# Recognition of a DUF2853 family protein by a nanobody

The target was a DUF2853 family protein from the Patescibacteria group.

Target sequence: MATKDEMMEKYKEQLGDLGVAVDEALLDWVVDAVGPANYQDDARTVACSDKSELESVYSGFVADELKETDHEQGMDAIESVCEEMNGINQKYRAVFYYLLAKHYGK

Starting nanobody, numbered sequentially along the chain: EVQLAESGGGLVEPGGSLRLSCAASGRTSSIINIGWGRQAPGKQRELVATISRGGIPDYVDSVKGRFTISRDNAKNTVYLQMNSLKPEDTAVYYCNAVSLLPGGYLEKSWGQGTQVTVSS

Computed backbone of the complex, before any changes:
Amino acid sequence: MATKDEMMEKYKEQLGDLGVAVDEALLDWVVDAVGPANYQDDARTVACSDKSELESVYSGFVADELKETDHEQGMDAIESVCEEMNGINQKYRAVFYYLLAKHYGK
Amino acid sequence: EVQLAESGGGLVEPGGSLRLSCAASGRTSSIINIGWGRQAPGKQRELVATISRGGIPDYVDSVKGRFTISRDNAKNTVYLQMNSLKPEDTAVYYCNAVSLLPGGYLEKSWGQGTQVTVSS
Repeated sequence: MATKDEMMEKYKEQLGDLGVAVDEALLDWVVDAVGPANYQDDARTVACSDKSELESVYSGFVADELKETDHEQGMDAIESVCEEMNGINQKYRAVFYYLLAKHYGK
Repeated sequence: EVQLAESGGGLVEPGGSLRLSCAASGRTSSIINIGWGRQAPGKQRELVATISRGGIPDYVDSVKGRFTISRDNAKNTVYLQMNSLKPEDTAVYYCNAVSLLPGGYLEKSWGQGTQVTVSS
């Protein structure tokens, strides 16, 4: 069973693969926002081809935590992160959320 | 492929400032993130400041508020303004770019490095 520290190292590695300097305080906050999904195989990744999953990212994080209530703007941000992560097959939810948070200045 | 050329390193007293430049050439349109890593003696190389294609900067905590990354897209050049320098900032600074290649592959490019020494 992976620990939070083990998952944090995996997330830092994926951000490093993308060429992103890691703000550890922000990543820690995002990992807490992802919650139990960090530790569940299917839930800890995001499938950009799954529109219902992207709608859930919008409603559960972008709207609720990042306060972007304009659905079109929120979905545009989500699609932008999908494009940024296009070279990553298994997109970690925490990394996806981290990049969304950065989009909104967090 | 992308070529990266750094400049601007040197010797500076604690509290001083330096500005690093990185000129990118080649397949620069494929770059998704570009920035700066550093490697101090006996330590692993770490990314310290990066900026995305969309202009979003990211910093590690140890340089936040002291370093500012910026880019000039017309010149394909990235700058690192380093203020309030500390002896702990002594390292070889490398420009780094990550590109998204056809077929969904990520490619990392590193420059040759420029020495920054913060010493009294």

All structures and binding effects described here were inferred by computation, and none was measured.

## The target segment from L18 to A21

The first design carried T50N in CDR2, and predicted binding was greatly reduced. Binder T50 had rested against the target loop at G19, V20 and A21, hydrogen bonding to the backbone of G19 and A21. With asparagine there, the complex could not be modelled reliably. Although both side chains are polar, the longer amide may have been unable to reproduce the close fit of threonine's hydroxyl and methyl groups. The starting nanobody remained the running best.

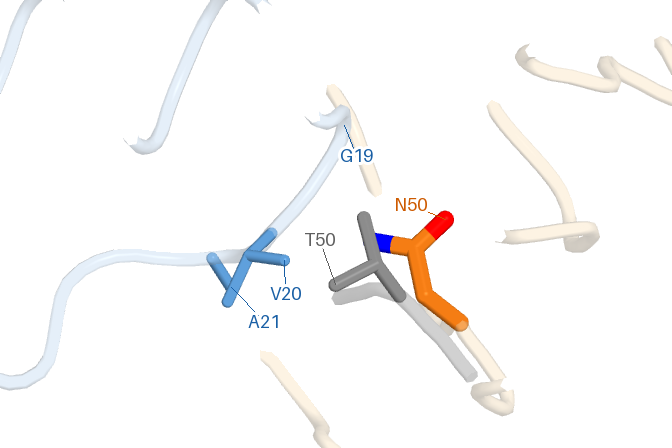
T50N beside target G19, V20 and A21, with the old side chain in gray, the new one in orange and target residues in blue. Throughout, dashed lines are the polar contacts of just the one model drawn; the text follows the consensus of the predictions, so the two can differ.

V98I, in CDR3, brought a large predicted loss and was discarded. Binder V98 had lain against target L18 and G19, where a helix gives way to the loop, whereas the variant had no dependable placement. Isoleucine adds only one carbon, which suggested that there was little spare room here.

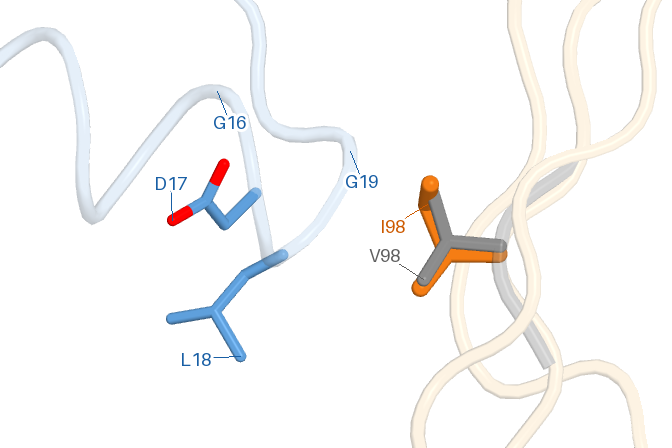
V98I laid onto the earlier design's pose, with target G16 through G19.

## CDR3 and the loop around target N86

G54L+G104K, spanning CDR2 and CDR3, was predicted to improve binding and became the running best. Binder G54 had lacked a stable contact, and leucine just grazed the helical target residues S80 and H103. Binder G104 had only brushed target G87, while lysine lay against N86. Elsewhere, binder T50 lost its hydrogen bond to the backbone of target G19. Replacing glycine can both add contact surface and restrict a loop's motion, but the gain could not be assigned to either mutation alone.

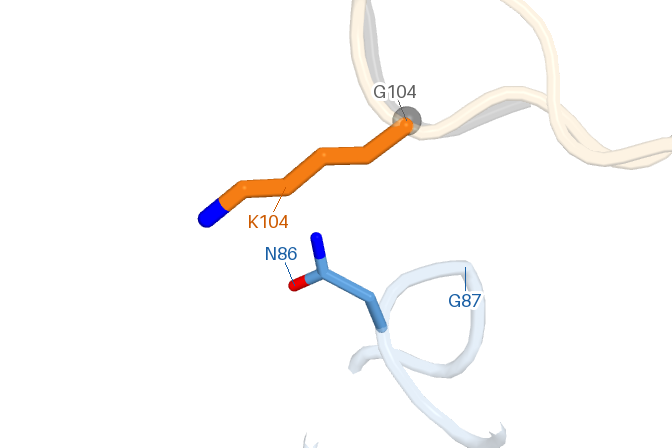
G104K with target N86 and G87.

With L100R+K104G, both in CDR3, computed binding went down. Binder L100 had rested against target N86. Arginine kept that contact, added hydrogen bonds to the target backbone at E83, E84 and N86, and formed a salt bridge with E83. The restored glycine, however, only skimmed target N86 and G87, and binder N33 in CDR1 lost a hydrogen bond to target E84. These losses may have outweighed the new polar contacts, and the pair was not kept.

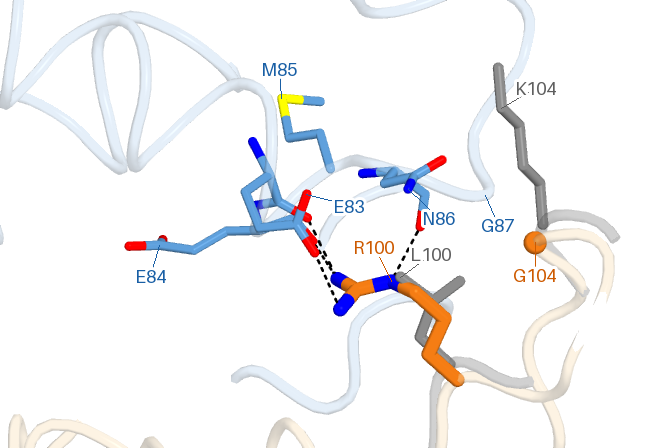
L100R+K104G with target E83 through G87.

L100Q alone left predicted binding essentially unchanged. Glutamine preserved the contact with target N86 and added hydrogen bonds to the backbone of E83, N86 and G87. Polar groups must give up bonds to water in order to bond with each other, which could explain the lack of a net benefit. The running best retained L100.

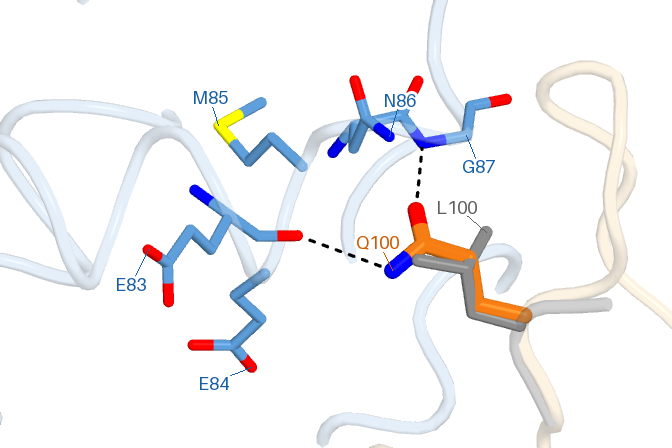
L100Q with target E83 through G87.

## The flanking helices at target G16, Y98 and K102

Predicted affinity decreased with the CDR2 pair L54Y+D58E, which was dropped. Tyrosine, like leucine, made only glancing contact with target S80 and H103, and it also brushed E83. Binder D58 had lain against target V20, A21 and K102, with a hydrogen bond to Y98 and a salt bridge to K102. Glutamate kept all of these and also leaned on target Y98, but the backbone of binder P57 lost its hydrogen bond to target K102. Either larger side chain might have shifted CDR2, though the contacts gave no clear cause.

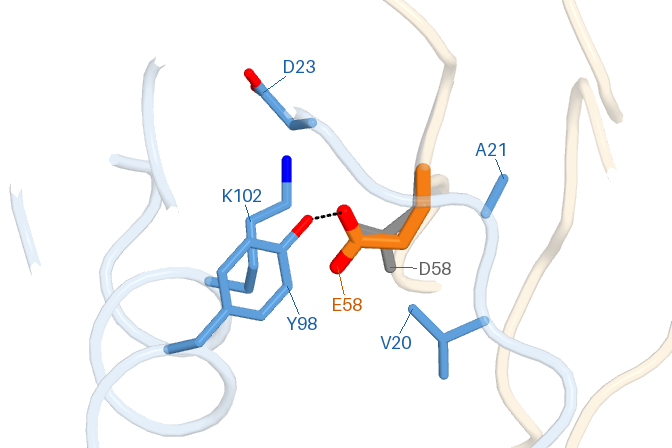
D58E with target V20, A21, D23, Y98 and K102.

S52N+K108R produced a predicted gain and was carried forward. In CDR2, S52 had had no lasting partner, whereas asparagine just reached target E84. In CDR3, K108 had rested against target D17, and arginine instead hydrogen bonded to the backbone of its helical neighbour G16. Both replacements offered more reach and more hydrogen bond donors, which plausibly suited these oxygen atoms of the target. Their separate contributions were unknown.

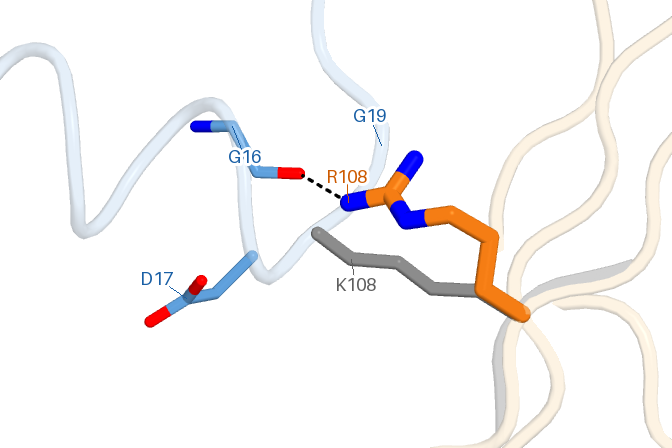
K108R with target G16, D17 and G19.

With D58N added, computed binding went up, and this design became the running best. Asparagine retained the contacts with target V20, A21, Y98 and K102, including the hydrogen bond to Y98. The salt bridge to target K102 disappeared, as did the hydrogen bond between that lysine and the backbone of binder P57. A neutral amide costs less to remove from water than a carboxylate, and it may also have been better tolerated by this generally acidic target. Binder position 58 evidently did not need a charge.

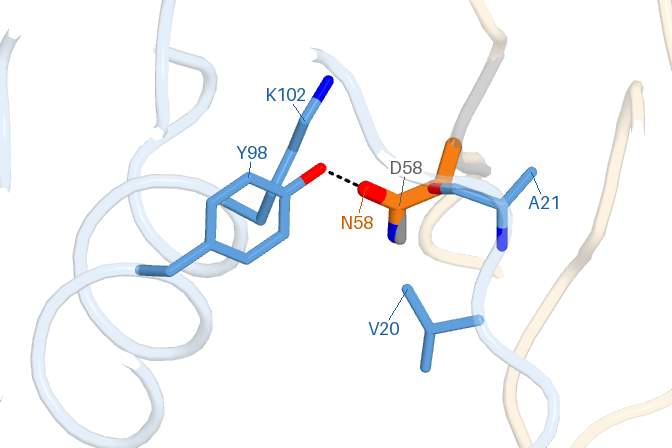
D58N with target V20, A21, Y98 and K102.

## CDR2 and CDR3 across the two target loops

Y59W+K104F was predicted to impair binding severely and was not retained. Binder Y59 in CDR2 had lightly touched target A21, V22 and D23, and binder K104 had lain along target N86. No reliable complex emerged for the variant. Bulky, rigid rings may have fitted poorly beside these loops, but either mutation could have been responsible.

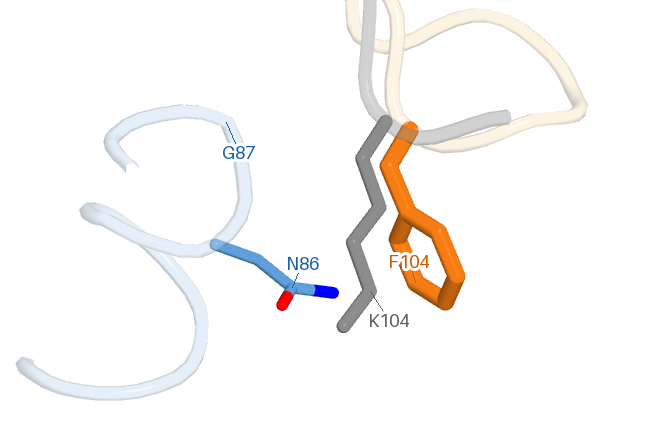
K104F laid onto the earlier design's pose, with target N86 and G87.

The CDR2 design T50L+R53Y gave a large predicted loss, leaving the running best in place. Binder R53 had made no persistent contact, while T50 had fitted against target G19, V20 and A21 and bonded to the A21 backbone. The variant's position on the target was uncertain. Leucine is larger than threonine and lacks its hydroxyl, so the result was consistent with the tight fit suggested by T50N, although R53Y may have contributed.

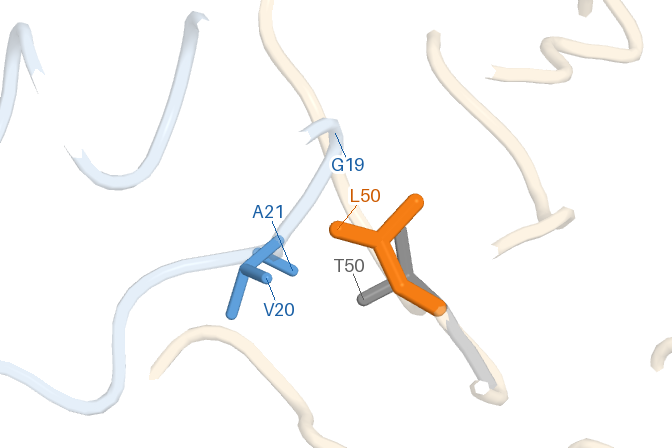
T50L laid onto the earlier design's pose, with target G19, V20 and A21.

Computed binding fell steeply with K104L+R108L in CDR3, and both mutations were discarded. The lysine had contacted target N86, and the arginine had bonded to the backbone of target G16. The new contacts could not be established, but a leucine side chain cannot make that hydrogen bond. Removing two positive charges may also have weakened attraction to the acidic target.

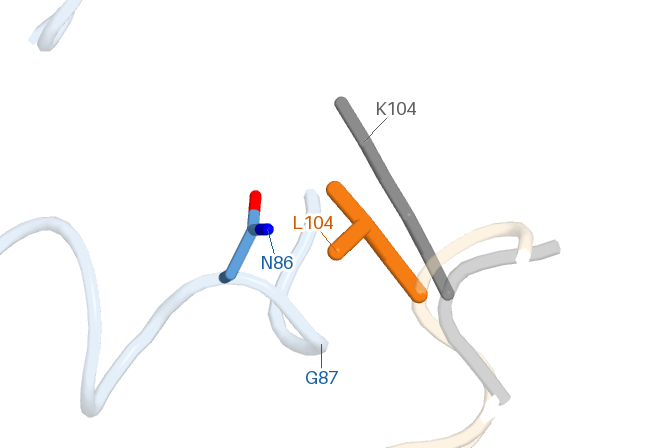
K104L laid onto the earlier design's pose, with target N86 and G87.

For R53G+L106K, predicted affinity decreased sharply, and the running best stood. Binder L106 in CDR3 had covered target G87 and I88, whereas binder R53 had had no regular partner. The variant could not be placed with confidence. A charged lysine may have been a poor match for the nonpolar I88 of the target, or glycine may have loosened CDR2.

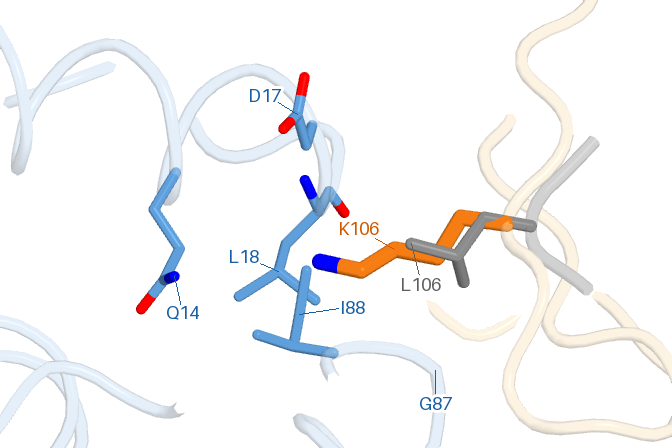
L106K laid onto the earlier design's pose, with target Q14, D17, L18, G87 and I88.

L54N+Y59F, within CDR2, greatly reduced predicted binding and was set aside. Asparagine gave up leucine's faint contacts with target S80 and H103. Phenylalanine still grazed target A21 but no longer reached V22 or D23. In addition, binder N33 lost its hydrogen bond to target E84, and binder N58 no longer nestled against target Y98. The size of the loss suggested that one or both of these peripheral residues helped to position other parts of the interface.

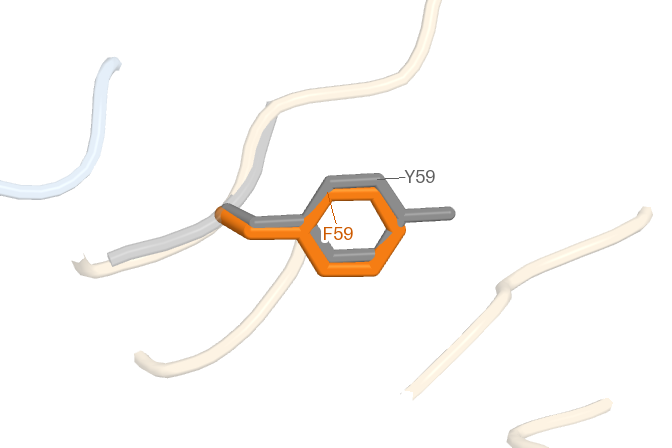
Y59F with the old binder laid onto the new pose and no target residue near enough to be drawn.

## Binder positions 57, 58 and 98

A large predicted loss followed N58M+V98N, which was not kept. Binder N58 had contacted target V20, A21, Y98 and K102, and binder V98 had sat against target L18 and G19. The variant yielded no trustworthy model of the complex. Methionine was unlikely to replace the amide's hydrogen bond to target Y98, while asparagine put a polar group where valine had met a leucine. Either mismatch might have sufficed.

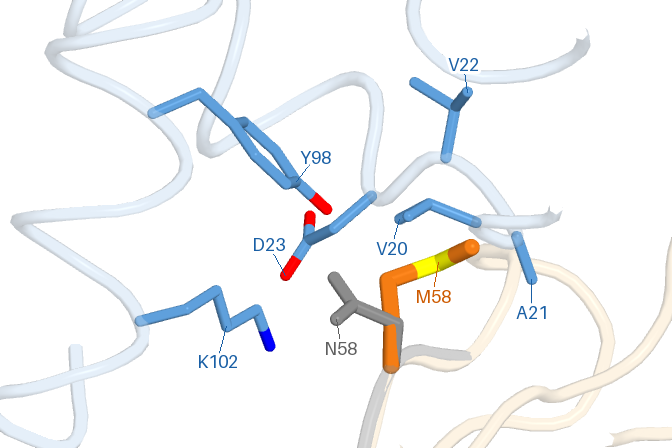
N58M laid onto the earlier design's pose, with target V20 through D23, Y98 and K102.

V98W on its own sent computed binding far down, so valine stayed. Its contacts with target L18 and G19 gave way to an undetermined binding arrangement. The target's glycine allows a close approach to the main chain, and an indole ring was probably too large for that space.

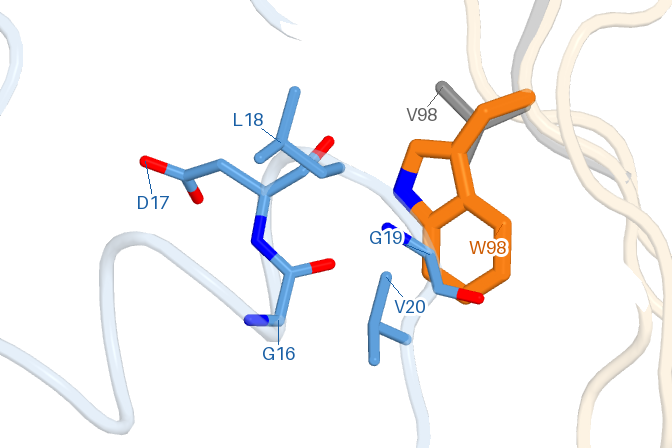
V98W laid onto the earlier design's pose, with target G16 through V20.

R53Y+V98I was predicted to impair binding greatly and was rejected. Of the two original binder residues, only V98 had been in steady contact, against target L18 and G19, and the variant had no credible docking position. V98I had already caused a large predicted loss in the starting nanobody, so it could account for this result without any effect from R53Y.

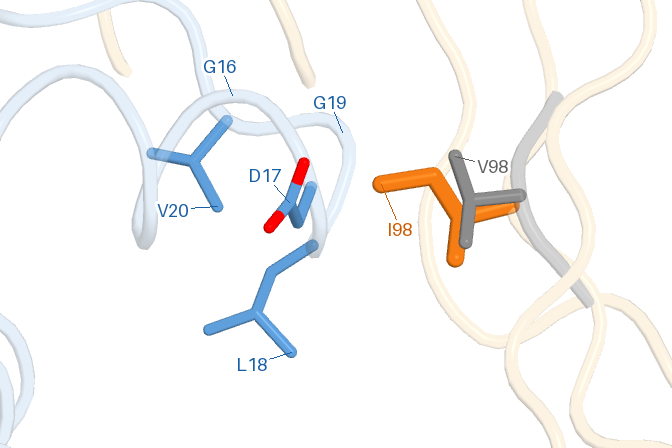
V98I laid onto the earlier design's pose, with target G16 through V20.

With P57A+V98L, predicted affinity decreased steeply, and the running best was retained. Binder P57 in CDR2 had only skimmed target K102, while binder V98 had met target L18 and G19. Neither replacement could be located reliably on the target. Leucine may have crowded the site, as isoleucine and tryptophan appeared to do, and losing proline may have made CDR2 more flexible.

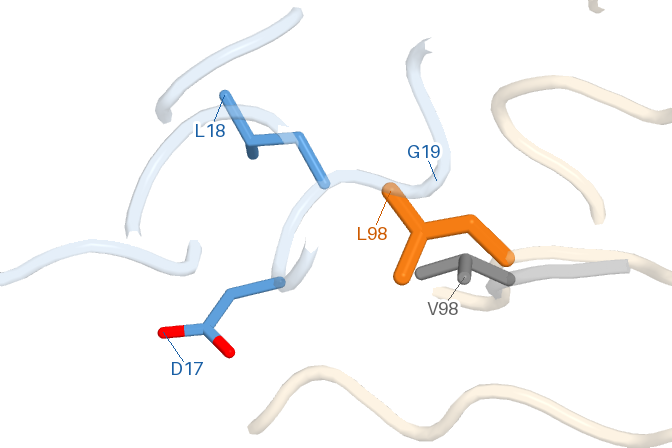
V98L laid onto the earlier design's pose, with target D17, L18 and G19.

## The whole interface

The best design overall was S52N+G54L+D58N+G104K+K108R. Its predicted binding was greatly improved over that of the starting nanobody, and its interface was modelled with confidence.

Final sequence: EVQLAESGGGLVEPGGSLRLSCAASGRTSSIINIGWGRQAPGKQRELVATINRLGIPNYVDSVKGRFTISRDNAKNTVYLQMNSLKPEDTAVYYCNAVSLLPGKYLERSWGQGTQVTVSS

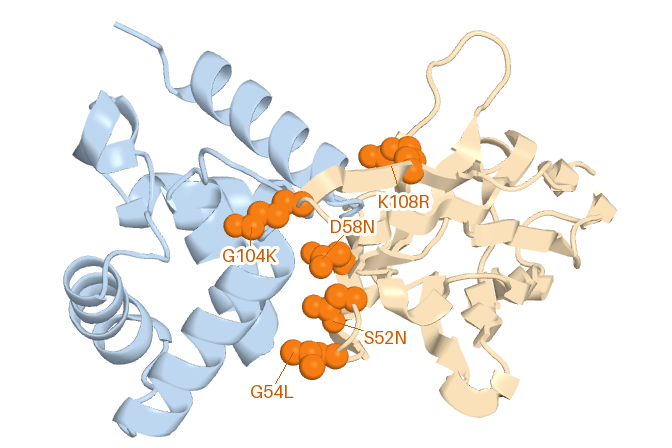
The whole final complex, with the target in pale blue, the binder in pale orange and the side chains that differ from the start as orange spheres.

The predictions favored a close fit of compact side chains around target L18 through A21. Binder T50 lay against the loop and bonded to the backbone of target A21, while binder V98 covered target L18 and G19. Every design that replaced either residue suffered a large predicted loss, pointing to a small hydroxyl-bearing side chain at binder position 50 and a small nonpolar one at 98. At binder position 58, a neutral amide that bonded to target Y98 was preferred to aspartate.

Several supporting binder residues were never varied, so their preferences remained unknown. N33 bonded to the target's L18 backbone and to E84, and I56 rested against target K102 and H103. In the framework, L47 met target G19 and A21, and K64 formed a salt bridge with target D23, which also lay near the like charge of binder D61.

Along target N86 through I88, the favored binder presented L100, K104 and L106, with glutamine tolerated at 100. It also carried hydrogen bond donors at N52, which bonded to target E84 in the final model, and at R108, which reached the backbone of target G16. Its L54 and Y59 appeared worth preserving despite their light contacts. Apart from position 100, the evidence for these choices came from paired mutations.

The predictions argued chiefly against adding bulk at binder positions 50 and 98. More tentatively, they disfavored replacing the basic residues at 104 and 108 with hydrophobic ones or placing a lysine at 106. Extra hydrogen bonds and salt bridges did not by themselves ensure a predicted gain, and the most consistent preference was for side chains that fitted closely around target G19.